Editing a nanobody against a STAS/SEC14 domain-containing protein

The surface this nanobody covers is a patch of helix, loop and neighbouring strand on a STAS/SEC14 domain-containing protein from Actinomycetes. It mixes charged side chains with hydrophobic ones. All structures and outcomes here come from computer prediction rather than measurement, and real binding may differ.

The target sequence, possibly one domain of the protein, is: MIRMLDGMPEGVLGVETLDRLTAEDYTGTLLPALDTAVKESGKIRIVLVFRAKFEGMEPGAAWQDLKMGVRDWNAWERIALVTDHAWMKDGFRLFAWAMPGEARAFGLAEQDDAVTWAAGKR

The starting nanobody is: QVQLVESGGGLVQPGGSLRLSCAASGSDFRDSIMGWYRQAPGKQRELVAHIFGESLTEYADSVKGRFTISRDNAKNTVYLQMNSLKPEDTAVYYCNEGNNLDPDGRITGGNAYESWGQGTQVTVSS

Predicted complex (target, then binder):
Amino acid sequence: MIRMLDGMPEGVLGVETLDRLTAEDYTGTLLPALDTAVKESGKIRIVLVFRAKFEGMEPGAAWQDLKMGVRDWNAWERIALVTDHAWMKDGFRLFAWAMPGEARAFGLAEQDDAVTWAAGKR
Amino acid sequence: QVQLVESGGGLVQPGGSLRLSCAASGSDFRDSIMGWYRQAPGKQRELVAHIFGESLTEYADSVKGRFTISRDNAKNTVYLQMNSLKPEDTAVYYCNEGNNLDPDGRITGGNAYESWGQGTQVTVSS
């Protein structure tokens, strides 16, 4: 299950996952929000928060599916991963490889820094 | 500096198999993202496969199910097993190594620090 975060800076999406990222979360919530951001500004700035109780992703909700679901790969401007899970940071390294924008990983205690970074100047 | 040497290319008939090798030297191989790219004449270089660690892999859609990337950290070598080869797989195949950590040790987008091999020719022809 995912939740859109309130109080984000203008032009920044905030998303929190609770226990699992499901294929329905992906297609029903996350991808439409990304499509809207691309339509409004041509760019995506996002903060993804994965809390300590996060258990994993269903088939069809992996990092590769995020790449395939965003049709304009060049729309990625900034992606902040907020998690204390080491295995997620490893997968994020592969996802971020050759990405056209900027990617950065943060710990859960650094969530405010992640939001500030995602909103920062180009 | 990482130095990369590819081998294992050659001429093969459609449906055949080849195994490419890339020997790496000169830095810490284990913490690197390794990959294979290919470039056909008159085309842009394209990703074939990436590997990080022992088992985190990504493949281009055009090669999924036919190609397998792997690595042997003891030999500092990455491999590309290519099965069911097609004429459209004809290209120069390049090994790539890189690190997407900035000087602060944080993950960055893009290929911040990378090395390329000289390439090995793969030709799939009747």

Residues are numbered sequentially along each chain, without an antibody numbering scheme. Every edit is to the nanobody, mostly in its binding loops, CDR1, CDR2 and CDR3. Each candidate is made from and compared with the template, meaning the best design so far.

Do N100Y and G110W, both in CDR3, weaken or strengthen predicted binding? They weaken it. In the template, the binder's Asn100 hydrogen bonds to the side chain and backbone of the target's Arg93 and rests against Trp97, while Gly110 pairs its backbone with the target's Met99. The candidate has no reliable pose. Large rings may crowd these close approaches, but neither edit can be blamed separately.

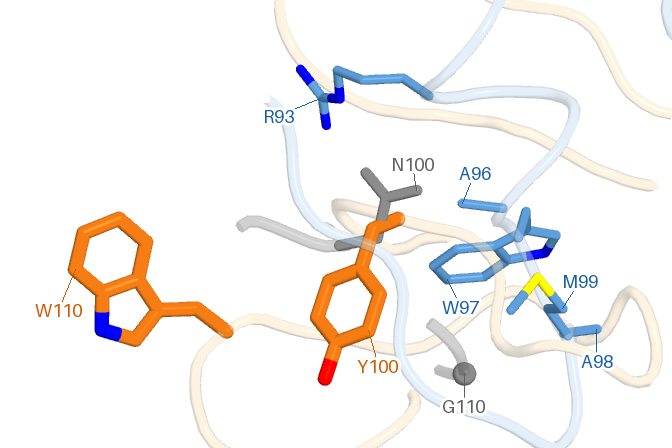
N100Y and G110W are laid onto the template's pose near Arg93, Trp97 and Met99, with old side chains gray, new ones orange and target residues blue. These views use one predicted model apiece and draw its polar contacts as dashes; the discussion ignores those that don't recur across predictions.

Are D31E, Y59L and Y113P likely to improve, impair or maintain binding? They likely impair it. Asp31 in CDR1 forms a salt bridge and a backbone hydrogen bond with the target's Arg93. Tyr59 in CDR2 and Tyr113 in CDR3 only graze the target's Gln64 and Trp97, respectively. The candidate cannot be placed with confidence. Glutamate keeps the charge but lengthens the reach, and proline restricts the backbone, so several causes are possible.

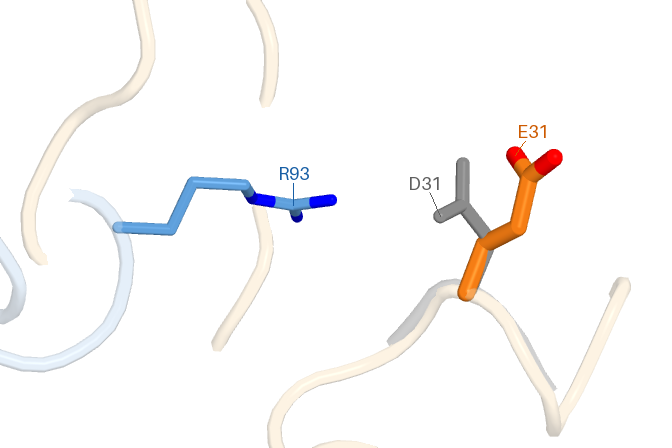
D31E is laid onto the template's pose beside the target's Arg93.

Would you expect H50Y in CDR2 to loosen the binder's hold? Yes, the predicted hold loosens. His50 lies against the target's Leu94 and Trp97 and hydrogen bonds to the latter. With tyrosine, no dependable pose emerges. The longer ring probably fits poorly where histidine supplies both packing and a well-placed polar atom.

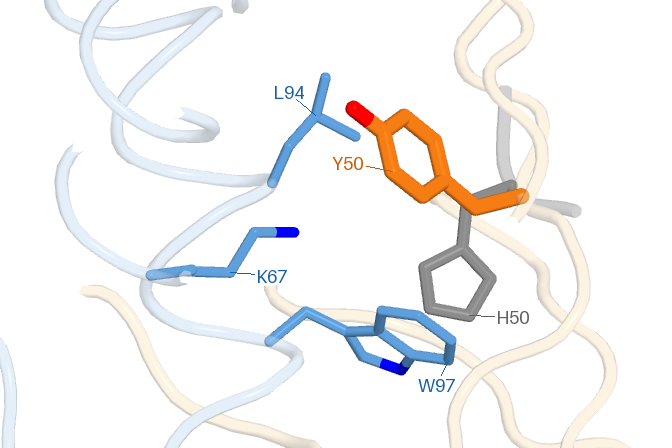
H50Y is shown with the target's Lys67, Leu94 and Trp97.

Does N111I in CDR3 weaken or strengthen binding? It strengthens it greatly in the prediction. Asn111 has no lasting contact with the target, whereas isoleucine packs against the target's Trp97 and Ala98, a nonpolar surface that plausibly suits a branched hydrocarbon. The binder's Tyr37 also gains a hydrogen bond to Trp97, and its Phe52 reaches Leu94. These gains appear to outweigh losses that include Asn99's hydrogen bond to the target's Arg93 and Asp102's salt bridge with its Arg104. This candidate becomes the template.

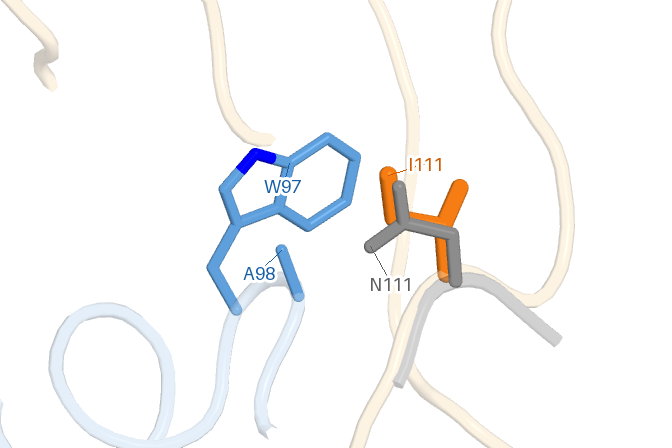
N111I is shown with the target's Trp97 and Ala98.

What is your estimate for L56G in CDR2 with T108Y in CDR3: improved, impaired or maintained binding? Likely improved. Thr108 only brushes the target's Ala96 and Ala103. Tyrosine packs against Phe92, Arg93 and Ala103 and pairs its backbone with Ala103, while the binder's Ile107 gives up Phe92 and Arg93.

Glycine surrenders Leu56's packing on the target's Asp90, but the binder's Glu54 and Ser55 gain backbone hydrogen bonds to that residue. Glycine may let CDR2 settle closer while the new ring covers more surface, though their shares cannot be separated. Both edits enter the template.

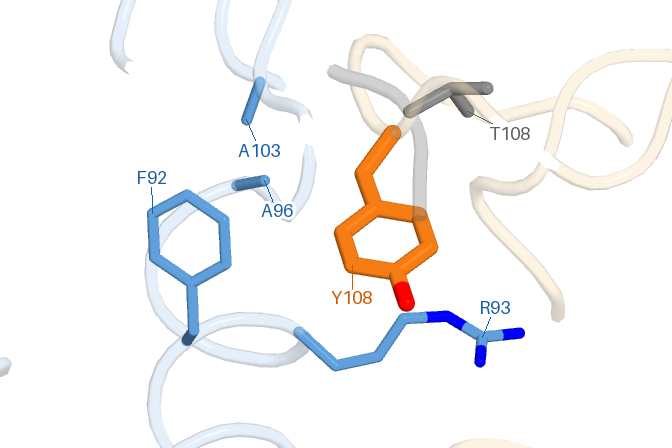
T108Y is shown with the target's Phe92, Arg93, Ala96 and Ala103.

Would you expect N99W in CDR3 to loosen the hold? Yes, it is predicted to loosen sharply. In this template Asn99 again hydrogen bonds to the target's Arg93. Tryptophan replaces that small amide with a bulky ring, and the pose becomes uncertain. The exchange seems to suit these particular neighbours poorly, although the contacts do not establish why.

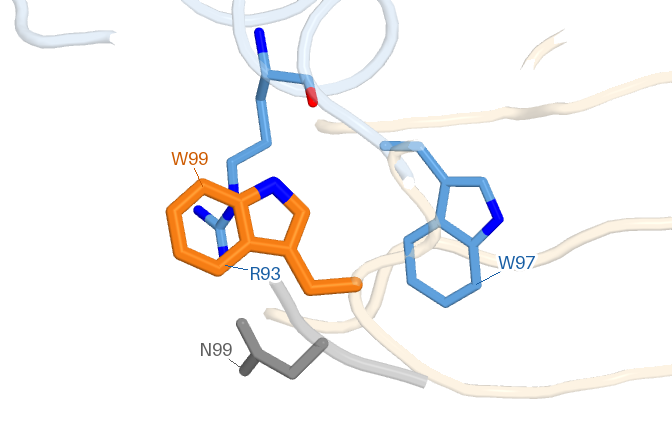
N99W is laid onto the template's pose near the target's Arg93 and Trp97.

Do I33K in CDR1 and N100A in CDR3 weaken or strengthen binding? Predicted binding is much weaker. The binder's Ile33 nestles against the target's Arg93, Leu94 and Trp97, and Asn100 hydrogen bonds to Arg93. No trustworthy pose remains. Lysine brings positive charge toward an arginine and a greasy surface, and alanine has no side chain able to hydrogen bond, so either could be responsible.

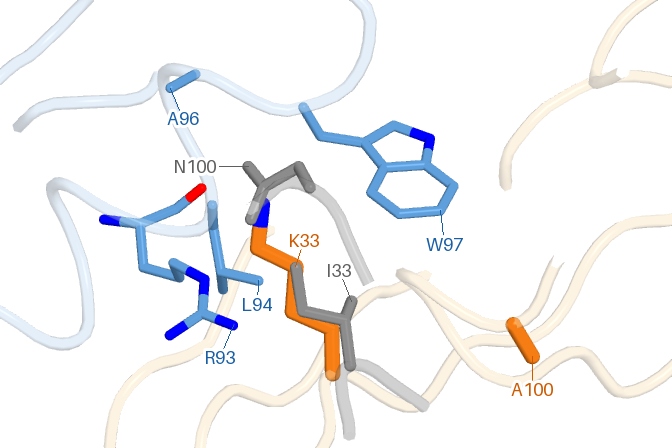
I33K and N100A are laid onto the template's pose near the target's Arg93, Leu94 and Trp97.

Are R106V and I107L in CDR3 likely to improve, impair or maintain binding? They likely impair it severely. Valine removes the like-charge pairing of the binder's Arg106 with the target's Arg104 and touches the target's Glu102 and Trp117. Position 107 leaves Glu102, and its leucine packs against Phe92, Arg93, Ala96 and Ala103, taking over the backbone bond to Ala103.

The binder's Tyr108 loses that bond and its packing on Phe92 and Arg93, moving to Glu102. The loop seems to slip by one residue, and displacing the tyrosine may cost more than relieving the repulsion returns.

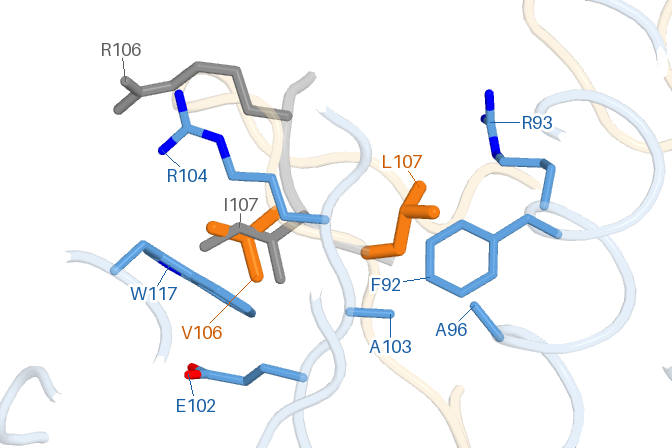
I107L and R106V are shown with target residues including Phe92, Arg93, Glu102, Ala103 and Arg104.

Would you expect I111M in CDR3 to loosen the hold? Yes, and by a wide margin in the prediction. Ile111 sits against the target's Trp97 and Ala98, but methionine keeps no stable contact, and the binder's Gly110 loses its backbone bond to Ala98. Since asparagine also fails to settle here, isoleucine's compact, branched shape probably matters along with its hydrophobicity.

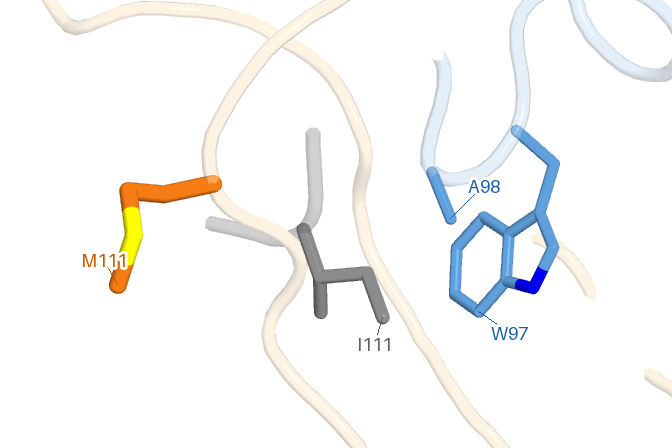
I111M is shown with the target's Trp97 and Ala98.

Does combining S55R in CDR2 with N99D and N100Q in CDR3 weaken or strengthen binding? It weakens predicted binding considerably. Ser55 hydrogen bonds to the target's Asp90 and the backbone of Trp87, and both asparagines bond to the target's Arg93. The candidate finds no convincing pose. The new charges look complementary to Asp90 and Arg93, but changes in side-chain length may upset the hydrogen bonding. No single cause stands out.

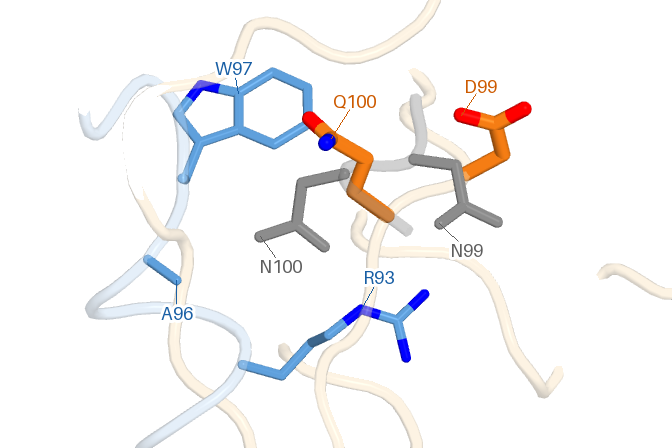
N100Q and N99D are laid onto the template's pose near the target's Arg93, Ala96 and Trp97.

Is F52Q in CDR2 likely to improve, impair or maintain binding? It likely impairs it badly. Phe52 lies across the target's Asp90, Arg93 and Leu94, and with glutamine the binder's position is unresolved. A flexible amide presumably cannot replace the broad, flat face of an aromatic ring against this helix.

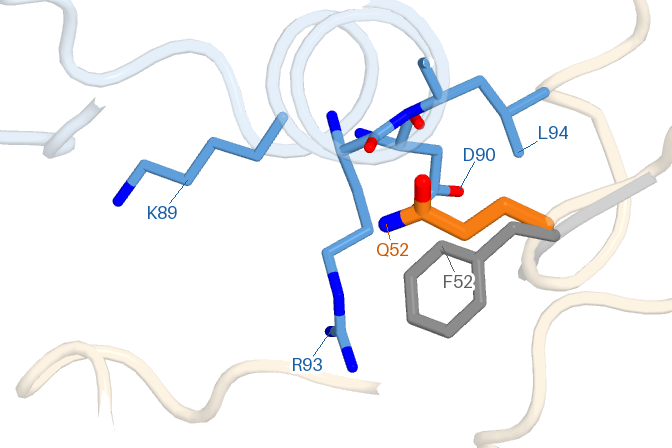
F52Q is laid onto the template's pose near the target's Asp90, Arg93 and Leu94.

Would you expect N99R, Y108V and E114Q, all in CDR3, to loosen the hold? Yes, the modelled hold is far looser. Arginine drops Asn99's hydrogen bond and merely skims the target's Arg93 and Trp97. Valine loses Tyr108's packing and backbone bond, keeping only a faint touch on the target's Ala103. Gln114 rests on Trp97 as glutamate does, and the binder's Ile107 shifts from the target's Glu102 to Arg93. Losing the tyrosine is a plausible cause, but it is not isolated.

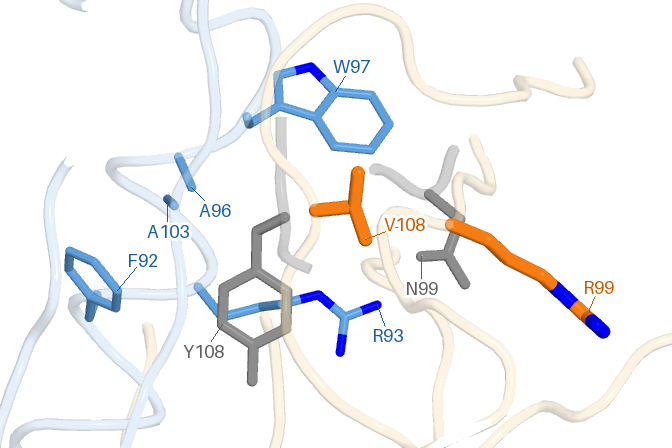
Y108V and N99R are shown with the target's Phe92, Arg93, Trp97 and Ala103.

Does S55H in CDR2 weaken or strengthen binding? Neither; predicted binding is roughly steady. Histidine gives up serine's side-chain hydrogen bonds to the target's Trp87 and Asp90, packs against both instead, and keeps the backbone bond to Asp90. The trade appears about even, and the template retains serine.

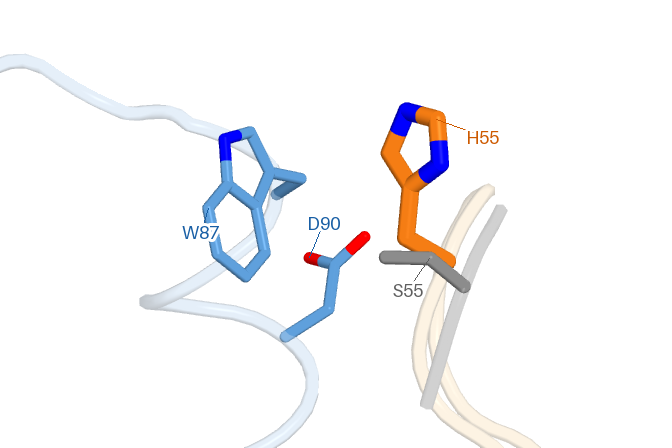
S55H is shown with the target's Trp87 and Asp90.

What would you estimate for D31I and I33Y in CDR1 with G53E in CDR2? They likely impair binding heavily. In this template Asp31 is only lightly in touch with the target's Arg93, Gly53 just reaches its Asp90, and Ile33 packs against Arg93, Leu94 and Trp97. The candidate's placement is unreliable. Tyrosine may be too large for isoleucine's space, and glutamate may repel Asp90, but these remain guesses.

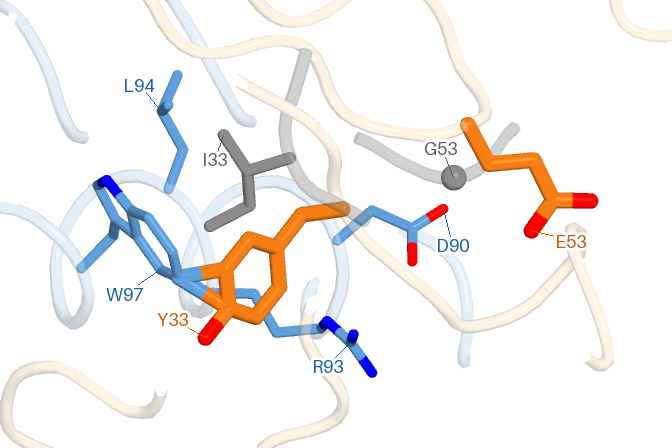
I33Y and G53E are shown with the target's Asp90, Arg93, Leu94 and Trp97.

Would you expect F52Y in CDR2, with N99W and L101T in CDR3, to loosen the hold? No, they are predicted to tighten it. Tyr52 keeps phenylalanine's packing on the target's Asp90, Arg93 and Leu94 and adds a hydrogen bond to Arg93. Thr101 packs against Arg93, which leucine scarcely reaches. Trp99 forfeits asparagine's hydrogen bond and only brushes Arg93 and Trp97.

Since N99W alone fares so poorly, its effect evidently depends on its companions. Their new contacts with Arg93 may compensate, though no edit can take individual credit. All three are carried forward.

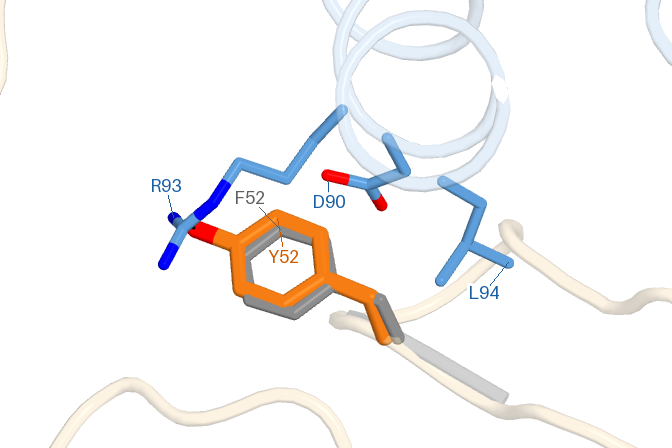
F52Y is shown with the target's Asp90, Arg93 and Leu94.

This last template is the best design overall. It carries F52Y, L56G, N99W, L101T, T108Y and N111I, has a confidently modelled interface, and is predicted to bind far better than the starting nanobody.

Its sequence is: QVQLVESGGGLVQPGGSLRLSCAASGSDFRDSIMGWYRQAPGKQRELVAHIYGESGTEYADSVKGRFTISRDNAKNTVYLQMNSLKPEDTAVYYCNEGWNTDPDGRIYGGIAYESWGQGTQVTVSS

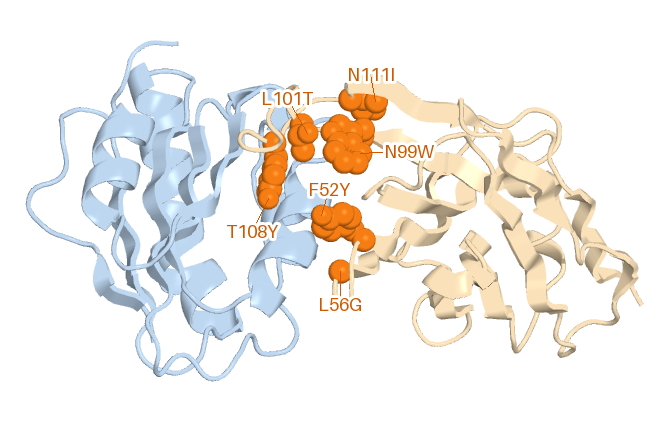
The whole final complex is shown with the target pale blue, the binder pale orange and side chains that differ from the start as orange spheres.

The predictions favor a binder built around the target's Arg93, Leu94 and Trp97. The clearest single-edit preferences are isoleucine at binder position 111, against Trp97 and Ala98, histidine at 50, and an aromatic ring at 52. Evidence from combined edits also supports tyrosine at 52 and 108, glycine at 56 and threonine at 101, along with keeping Ile33 for packing, Asn100 for hydrogen bonds and Gly110 for backbone pairing. Position 55 accepts serine or histidine.

They disfavor methionine or asparagine at 111, tyrosine at 50, glutamine at 52, tryptophan at 99 without its companion edits, and changes that pull Tyr108 off the target's Phe92 and Ala103. Overall, they favor close-fitting side chains and backbone hydrogen bonds over charge matching alone.